Biochemist: The target is a ubiquitin-like domain-containing protein from Blautia.

Target sequence: MMGKILITLKVPSVEQKFDVLVPDFLPVKDVIPLMAEAVSELTRMMYVSSGAEVLCRDDPSEIFNGEYTLRDYGVADGEYLFLI

Starting minibinder: MSEEKLIKFLKQLLQKKFKKEMKKIKKAVKKEGTKKEKKKAAEELIEELKKNYPKEFDKILNEFLKMQGGSVTKEEAEKLIEKALDAVKEDIVN

The two are predicted to dock like this:
Amino acid sequence: MMGKILITLKVPSVEQKFDVLVPDFLPVKDVIPLMAEAVSELTRMMYVSSGAEVLCRDDPSEIFNGEYTLRDYGVADGEYLFLI
Amino acid sequence: MSEEKLIKFLKQLLQKKFKKEMKKIKKAVKKEGTKKEKKKAAEELIEELKKNYPKEFDKILNEFLKMQGGSVTKEEAEKLIEKALDAVKEDIVN
């Protein structure tokens, strides 16, 4: 689908990773709630969003600025990201 | 990742996880007159933060340990978090 990328989202709080299709054109601050909702659903509500989640690259570890998009950061299909 | 880079990461993580509390702490510290008074206030307020949010600090520690995949012991992570809190205090004062 145009404007979406398939990433692997690592979620340390539930010790699981998920392949998720996410919009790369939205600010990270708007994508994080979508990711948190998806993870909550996929874990049958074991994951509970804190409202303070950050998204960070696996290597090198850097916390994404919520005002930028995944496209701005050059995130590619198949890339690993942490939701923490 | 080098110790310095881990401390910087944890500093940013703590600042984002406690965004509302850090804003309140910075506001309170700015009202102190001297730099010595600002440092004392920052120290006391960060210690109060640790006492008031023990579960959140535990969550941060555990998530960080899992991100590191065993390359950092619990004891090392605790020391890194303390160093990151020292860096947070410097930001609050300056």

Structural biologist: All structures and effects on binding here are computed predictions, not measurements.

Biochemist: Take the binder mutations Gln12 to Met, Leu13 to Ala, Glu63 to Arg and Met67 to Tyr. On the target, Gln12 grazes Ile63, Leu13 meets Ile63 and Ile84, Glu63 meets Pro12 and Ser13, and Met67 covers Phe82 and Ile84. Does affinity improve?

Structural biologist: No, predicted affinity is poorer. The binder docks differently, with Met12 and Ala13 at target Pro60, Arg63 salt-bridging target Asp59, and Tyr67 hydrogen-bonding to target Arg57 and Tyr73. These probably fail to replace the original hydrophobic packing.

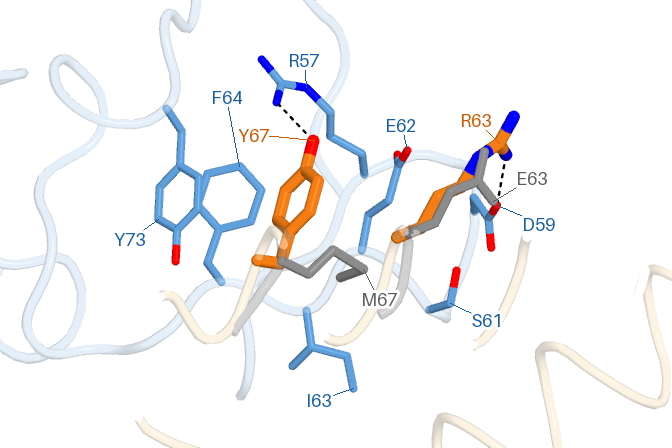
Binder Met67 to Tyr and Glu63 to Arg near target Arg57, Asp59 and Tyr73, designs superimposed, with old side chains gray, new ones orange and target residues blue. Only one of the repeated predictions is pictured each time, with dashes for its possible hydrogen bonds; the discussion ignores those that don't recur across predictions.

Biochemist: Is binding gained or reduced with Lys16 to Gln, Glu63 to Asp and Ser71 to Lys? Lys16 lies against target Val54 and Ile63, Glu63 against target Pro12 and Ser13, and Ser71 has no lasting contact.

Structural biologist: Gained, in the prediction, so this becomes the parent sequence. Gln16 keeps only target Val54, Asp63 keeps only target Pro12, and Lys71 stays free. The contacts don't explain the gain.

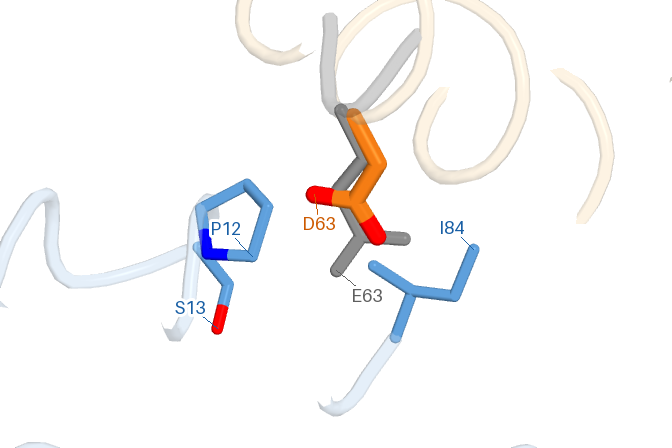
Binder Glu63 to Asp beside target Pro12, Ser13 and Ile84.

Biochemist: I only have budget for improvements. Do Lys17 to Glu, Lys66 to Arg and Met67 to Lys qualify? Lys17 hydrogen-bonds to the target backbone at Ala52 and Ile84, Lys66 touches target Pro12 and salt-bridges Glu15, and Met67 covers target Phe82 and Ile84.

Structural biologist: They don't; predicted binding goes down. The binder shifts, leaving Glu17 detached, Arg66 on target Met2 and Lys67 paired with target Asp77. Glutamate cannot donate lysine's hydrogen bonds, and a charge at 67 probably suits the hydrophobic patch poorly.

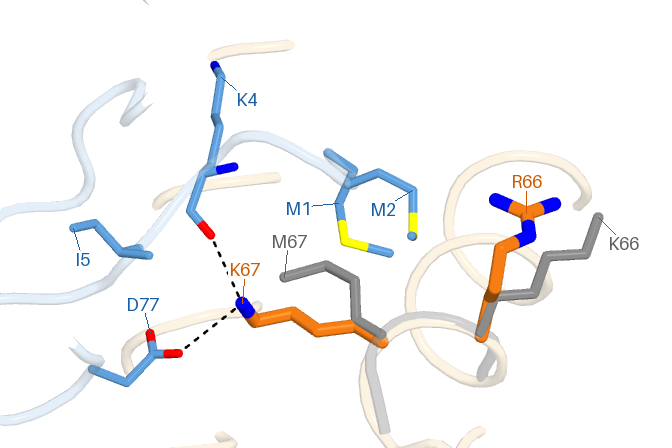
Binder Met67 to Lys and Lys66 to Arg near target Met2, Lys4 and Asp77, designs superimposed.

Biochemist: Could Lys24 to Ile, Glu47 to Asp, Lys66 to Ile and Met67 to Ile weaken the interaction? The first two are off the interface; Lys66 meets target Pro12 and Glu15, and Met67 target Phe82 and Ile84.

Structural biologist: Yes, the prediction is weaker binding. Ile66 keeps only target Pro12, and binder Asp63 moves from there to target Ile84. Ile67 retains methionine's partners, though its branched shape may fit them less well.

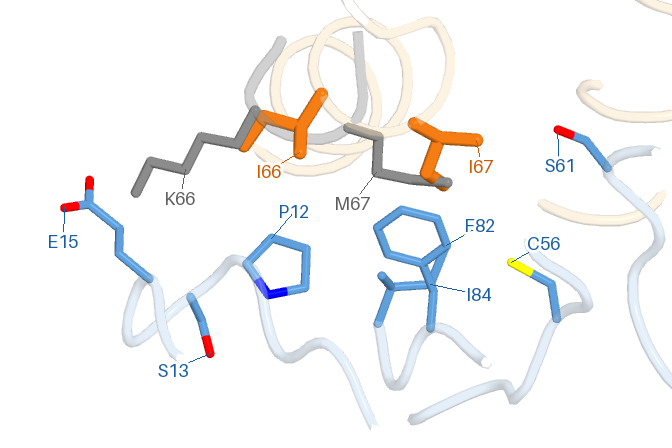
Binder Met67 to Ile and Lys66 to Ile near target Pro12, Glu15, Phe82 and Ile84.

Biochemist: Before I order Gln12 to Ser, Leu13 to Phe, Gln16 to Val and Lys66 to Ser, do they hurt binding? On the target, Gln12 grazes Ile63, Leu13 meets Ile63 and Ile84, Gln16 meets Val54, and Lys66 meets Pro12 and Glu15.

Structural biologist: Yes, predicted binding suffers badly. Phe13 trades target Ile63 for Val54, Ser12 and Val16 keep the old contacts, and Ser66 only brushes target Pro12. The bulky ring may displace the first helix, while serine probably leaves Pro12 poorly covered.

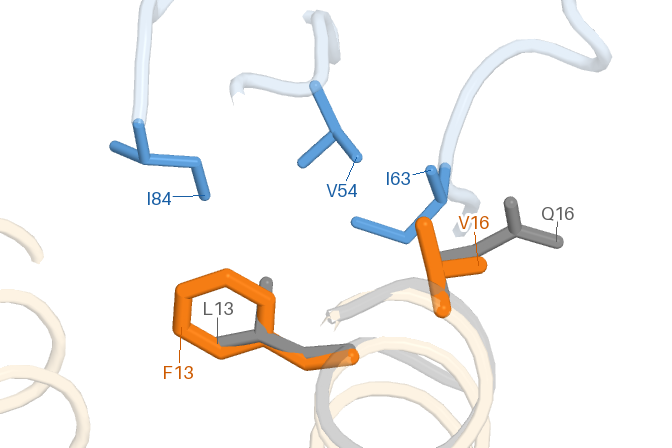
Binder Leu13 to Phe and Gln16 to Val beside target Val54, Ile63 and Ile84.

Biochemist: Tighter, looser or the same with Phe9 to Tyr, Lys17 to Arg, Lys59 to Ile and Asp63 to Glu? On the target, Phe9 contacts Cys56, Ser61 and Ile63, Lys17 bonds to the Ala52 and Ile84 backbone, Lys59 grazes Ser13 and Ile84, and Asp63 touches Pro12.

Structural biologist: Much looser, as predicted, with no reliable docking to read contacts from. Tyrosine's hydroxyl may be unwelcome on a largely nonpolar surface, and arginine may not reproduce lysine's bonding geometry.

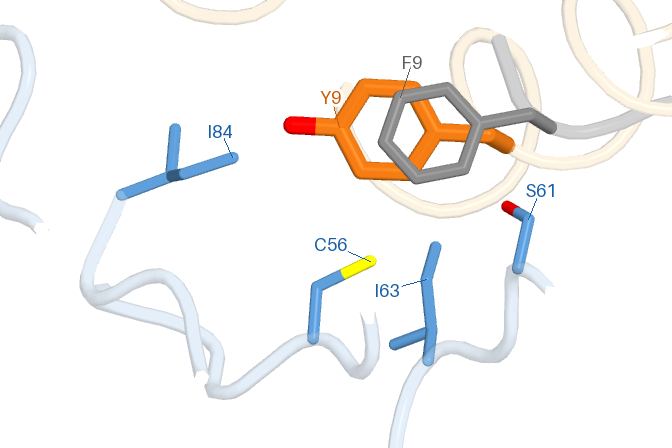
Binder Phe9 to Tyr near target Cys56, Ser61 and Ile63.

Biochemist: Do Leu13 to Phe, Lys17 to Leu and Met67 to Gln give better affinity than the parent sequence? Leu13 and Met67 flank target Ile84, and Lys17 bonds to its backbone.

Structural biologist: No, far poorer predicted affinity, and the binder's placement becomes uncertain. Leucine's side chain cannot hydrogen-bond and glutamine brings polarity to a greasy patch, so either could contribute.

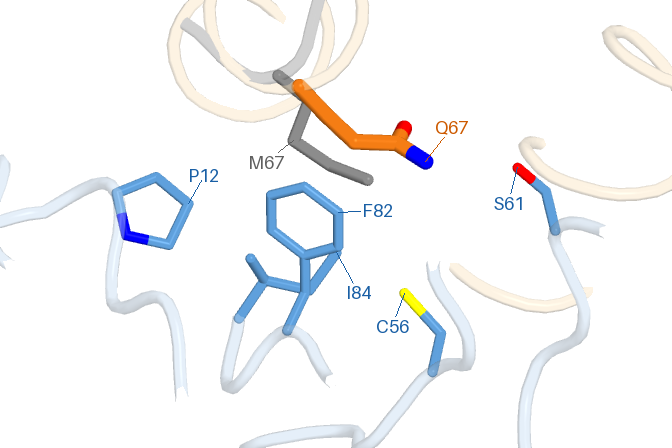
Binder Met67 to Gln near target Phe82 and Ile84.

Biochemist: Is binding gained or reduced with Ala41 to Glu, Asp63 to Glu, Lys66 to Ile and Ile81 to Met? Asp63 and Lys66 share target Pro12, Lys66 pairs with target Glu15, and the others make no lasting contact.

Structural biologist: Reduced, by prediction. Glu63 adds target Ser13, and Ile66 touches target Pro12 and Glu15 without a salt bridge. The cause is unclear; the two mutations away from the interface might disturb the binder's own fold.

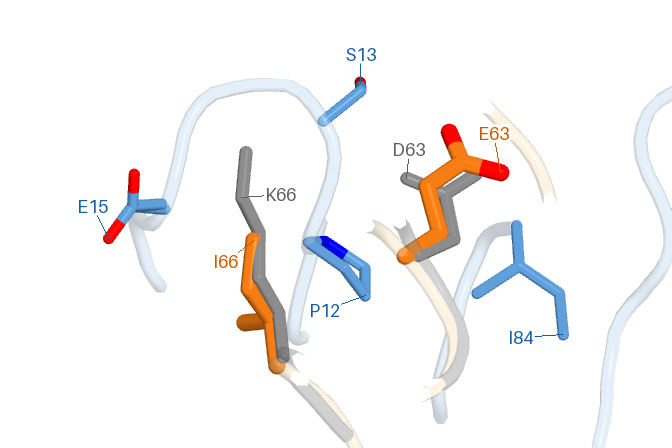
Binder Lys66 to Ile and Asp63 to Glu beside target Pro12, Ser13 and Glu15.

Biochemist: Do Phe9 to Lys, Gln12 to Ser, Gln16 to Phe and Lys17 to Arg earn a place in my budget? These first-helix residues span target Cys56, Ile63, Val54 and the Ile84 backbone, respectively.

Structural biologist: They don't; predicted binding falls steeply, with no convincing complex. Replacing an aromatic ring with a charge against target Cys56 and Ile63 is a plausible cause, though not an isolated one.

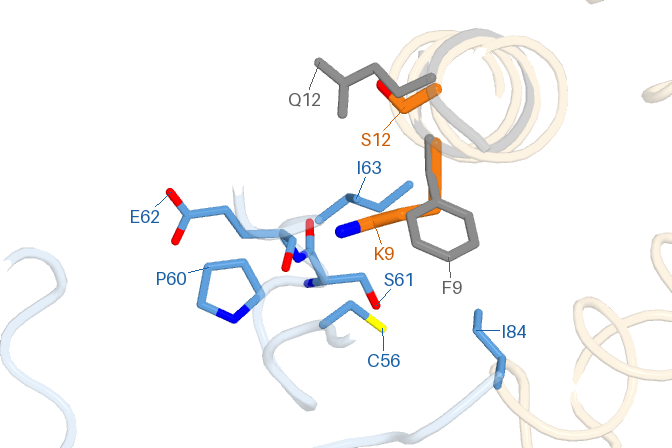
Binder Phe9 to Lys and Gln12 to Ser near target Cys56 and Ile63, overlaid on the parent complex.

Biochemist: Could Lys8 to His, Leu13 to Val, Lys66 to Ile and Glu78 to Lys weaken the interaction? Lys8 and Glu78 are free, Leu13 meets target Ile63 and Ile84, and Lys66 meets target Pro12 and Glu15.

Structural biologist: Unlikely; they are predicted to strengthen it, giving a new parent sequence. Binder His8 and Gln12 hydrogen-bond to target Glu62, and binder Met1 and Phe9 gain target Pro60. Val13 only skims its partners, perhaps letting the helix settle toward that loop. Ile66 keeps both neighbors, so the salt bridge appears dispensable.

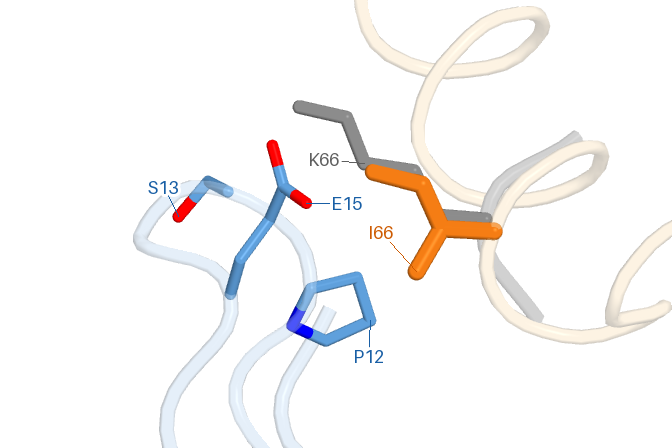
Binder Lys66 to Ile beside target Pro12, Ser13 and Glu15.

Biochemist: Before I order His8 to Ala, Gln16 to Ala, Asp63 to Gln and Met67 to Leu, do they hurt? On the target, His8 bonds to Glu62, Gln16 meets Val54 and Ile63, Asp63 bonds to the Ser13 backbone, and Met67 spans Pro60, Phe82 and Ile84.

Structural biologist: Yes, predicted binding suffers greatly, and no dependable pose emerges. The alanines remove a bonding group and packing surface, while leucine lacks methionine's reach. Those losses probably add up.

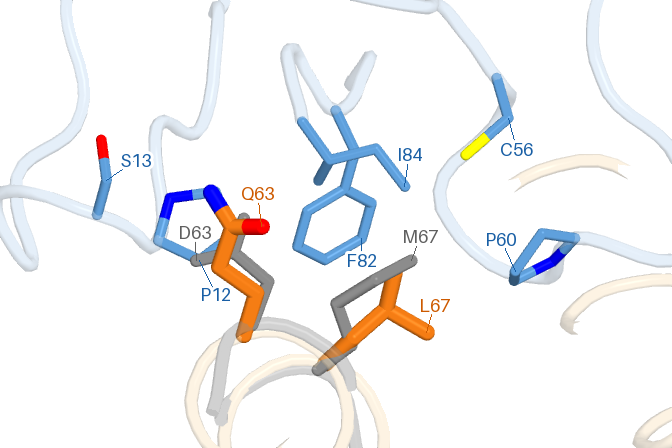
Binder Met67 to Leu and Asp63 to Gln near target Pro12, Ser13, Phe82 and Ile84.

Biochemist: Your verdict on His8 to Lys, Phe9 to Ile, Gln12 to Tyr and Gln16 to Leu? His8 and Gln12 bond to target Glu62, Phe9 nestles among target Cys56, Pro60, Ser61, Ile63 and Ile84, and Gln16 meets target Val54 and Ile63.

Structural biologist: Far looser in the prediction, without a trustworthy pose. All four sit along one helix face, and hydrophobicity alone may not replace the flat ring at 9 or the amide at 12.

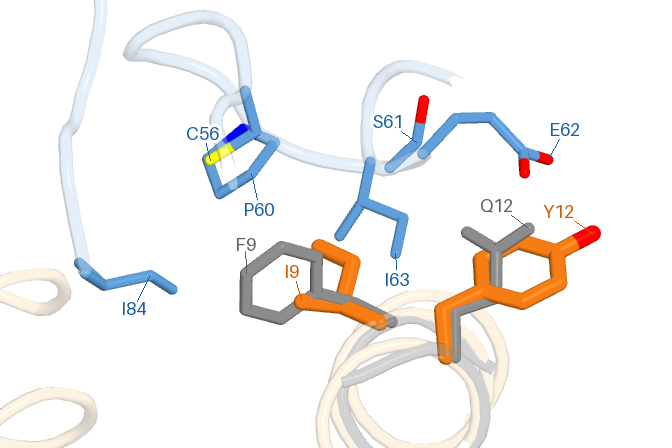
Binder Phe9 to Ile and Gln12 to Tyr near target Cys56, Glu62 and Ile63, overlaid on the parent complex.

Biochemist: Do Gln12 to Lys, Lys36 to Ala and Met67 to Ile improve affinity? Gln12 bonds to target Glu62 and the Ile63 backbone, Lys36 is free, and Met67 spans target Pro60, Phe82 and Ile84.

Structural biologist: No, predicted affinity is much poorer. Lys12 touches target Ile63 but makes neither bond. Ile67 keeps its partners, yet binder Asp63 loses target Ser13 and binder Ile66 loses target Glu15, suggesting the third helix sits differently.

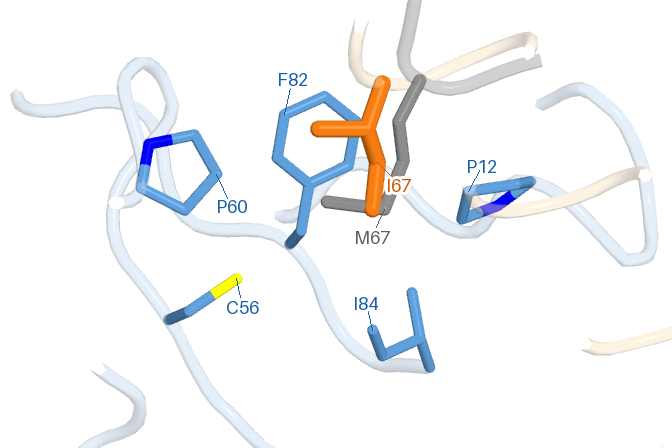
Binder Met67 to Ile near target Pro60, Phe82 and Ile84.

Biochemist: Is binding gained or reduced with Met1 to Ala, Gln12 to Arg, Ile66 to Val and Met67 to Ile? On the target, Met1 covers Asp59 through Ser61, Gln12 bonds to Glu62 and Ile63, Ile66 meets Pro12 and Glu15, and Met67 spans Pro60, Phe82 and Ile84.

Structural biologist: Sharply reduced, as modelled. Ala1 loses contact, Val66 loses target Glu15 and Ile67 loses target Pro60, probably for lack of reach. Arg12 merely touches target Ile63, and the hydrogen bonds from binder His8 and Asp63 disappear too.

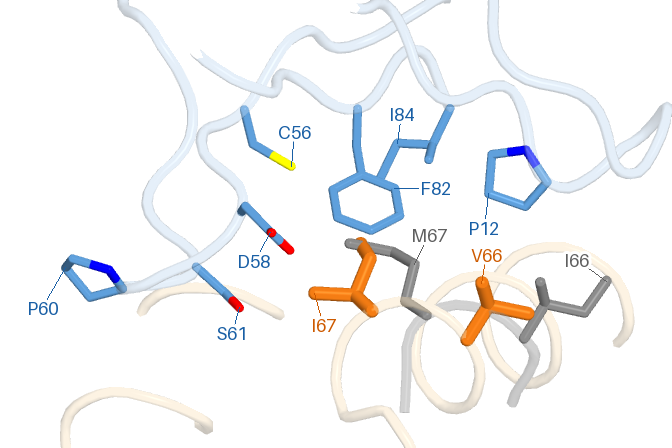
Binder Met67 to Ile and Ile66 to Val near target Pro12, Pro60 and Phe82.

Biochemist: Do Phe9 to His, Asp63 to Ile and Ile66 to Phe qualify for my budget? Phe9 fills the patch around target Cys56, Asp63 bonds to target Ser13, and Ile66 meets target Pro12 and Glu15.

Structural biologist: They don't; predicted binding drops heavily and the docking is unresolved. Histidine is more polar than phenylalanine, isoleucine cannot make aspartate's bond, and Phe66 may be too bulky.

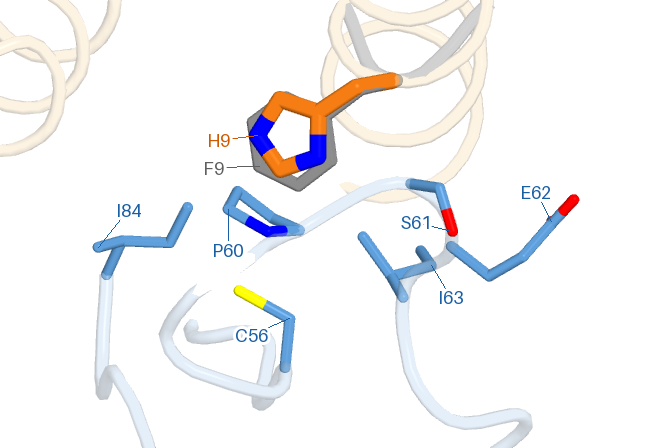
Binder Phe9 to His near target Cys56, Pro60 and Ile63, overlaid on the parent complex.

Biochemist: Could Met1 to Ile, Glu44 to Thr, Ile60 to Thr and Gln68 to Met weaken things? Only Met1 has steady contacts, with target Asp59, Pro60 and Ser61.

Structural biologist: Unlikely; predicted binding strengthens, and this becomes the parent sequence. Ile1 rests on target Pro60, Met68 brushes it, and both threonines stay free. The bonds to target Glu62 vanish, but binder Glu56 bonds to target Ser50 and binder Lys59 to the target's Ile84 backbone. The third helix may seat better, though no single mutation can be credited.

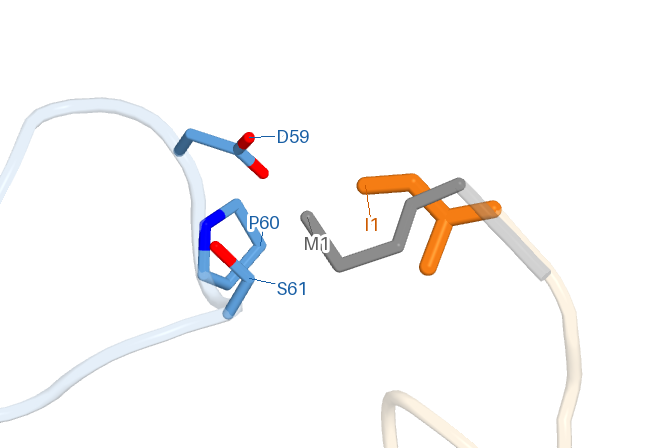
Binder Met1 to Ile beside target Asp59, Pro60 and Ser61.

Biochemist: Before I order Phe9 to Tyr, Val13 to Ile and Gln16 to Leu, do they hurt? On the target, Phe9 meets Cys56, Pro60 and Ile63, Val13 skims Val54, Ile63 and Ile84, and Gln16 meets Val54 and Ile63.

Structural biologist: Yes, predicted binding suffers. Ile13 packs more closely and Leu16 keeps its partners, but Tyr9 retains only target Ile63, and binder Ile1 leaves target Pro60. Added bulk may push the helix off that loop.

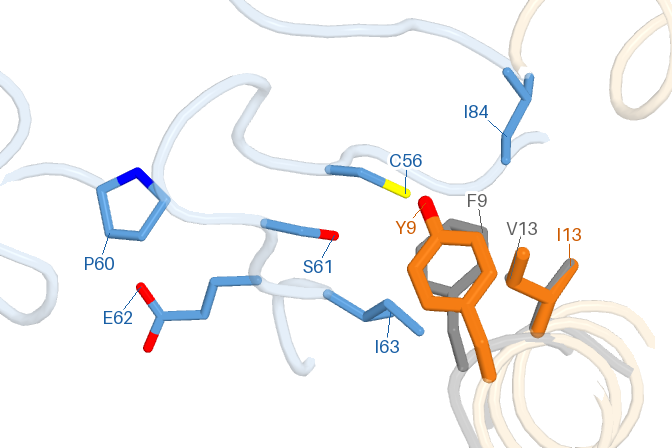
Binder Phe9 to Tyr and Val13 to Ile near target Cys56, Pro60 and Ile63.

Biochemist: Tighter, looser or the same with Ile1 to Phe, Phe9 to Gln and Met67 to Ile? On the target, Ile1 touches Pro60, Phe9 meets Cys56, Pro60 and Ile63, and Met67 covers Phe82 and Ile84.

Structural biologist: Looser, by prediction. Phe1 loses contact, Gln9 bonds to the target's Pro60 backbone, and Ile67 trades target Ile84 for Pro12 and Pro60. One hydrogen bond probably cannot repay the lost aromatic packing.

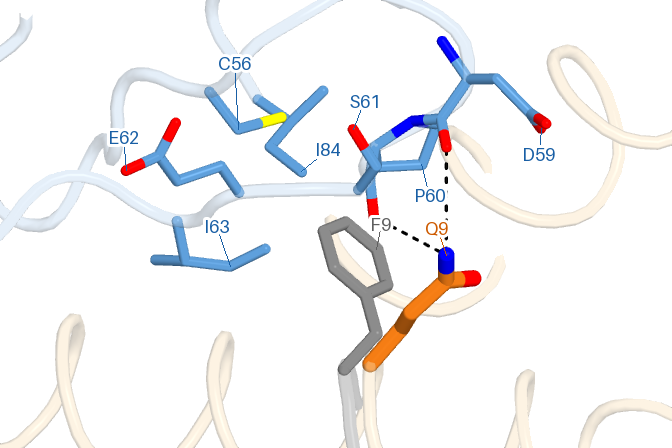
Binder Phe9 to Gln near target Cys56, Pro60 and Ile63.

Biochemist: Which design comes out best overall?

Structural biologist: The one that introduces Ile1, Thr44, Thr60 and Met68. It also carries Gln16, Asp63, Lys71, His8, Val13, Ile66 and Lys78 from earlier parents. It is predicted to bind far better than the start, with a confidently modelled interface.

Final sequence: ISEEKLIHFLKQVLQQKFKKEMKKIKKAVKKEGTKKEKKKAAETLIEELKKNYPKEFDKTLNDFLIMMGGKVTKEEAKKLIEKALDAVKEDIVN

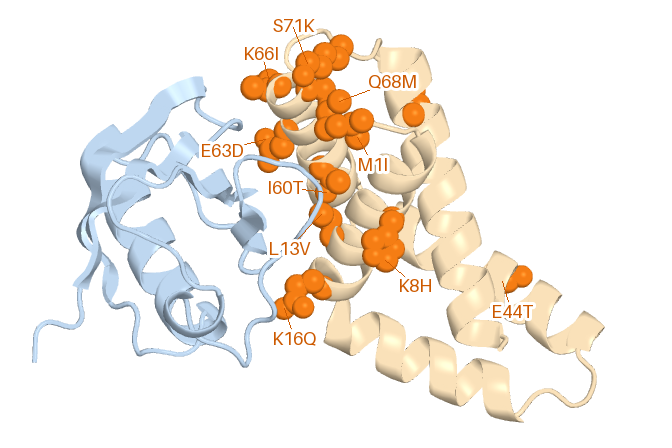
The final complex, with the target pale blue, the binder pale orange and side chains that differ from the start as orange spheres.

Biochemist: What does this target want from a binder?

Structural biologist: The predictions favor hydrophobic cover of its strands and nearby prolines. Binder Phe9 supplies a nonpolar ring against target Cys56, Pro60 and Ile63, and Met67 a flexible chain over target Phe82 and Ile84. Binder Ile1 and Ile66 cover target Pro60 and Pro12, while a modest valine suffices at binder position 13.

Around that core, they favor polar side chains of suitable length. Binder Lys17 and Lys59 donate hydrogen bonds to the target's Ile84 backbone, Asp63 bonds to the target's Ser13 backbone, and Glu56 to target Ser50. Binder Gln12 and Gln16 lie against target Ile63, with Gln16 also reaching Val54.

Avoid replacing binder Phe9, Gln12, Lys17 or Met67, or putting a ring at 13. Every design that does so is predicted to bind worse, even with conservative substitutions, although each also carries other mutations that may share the blame.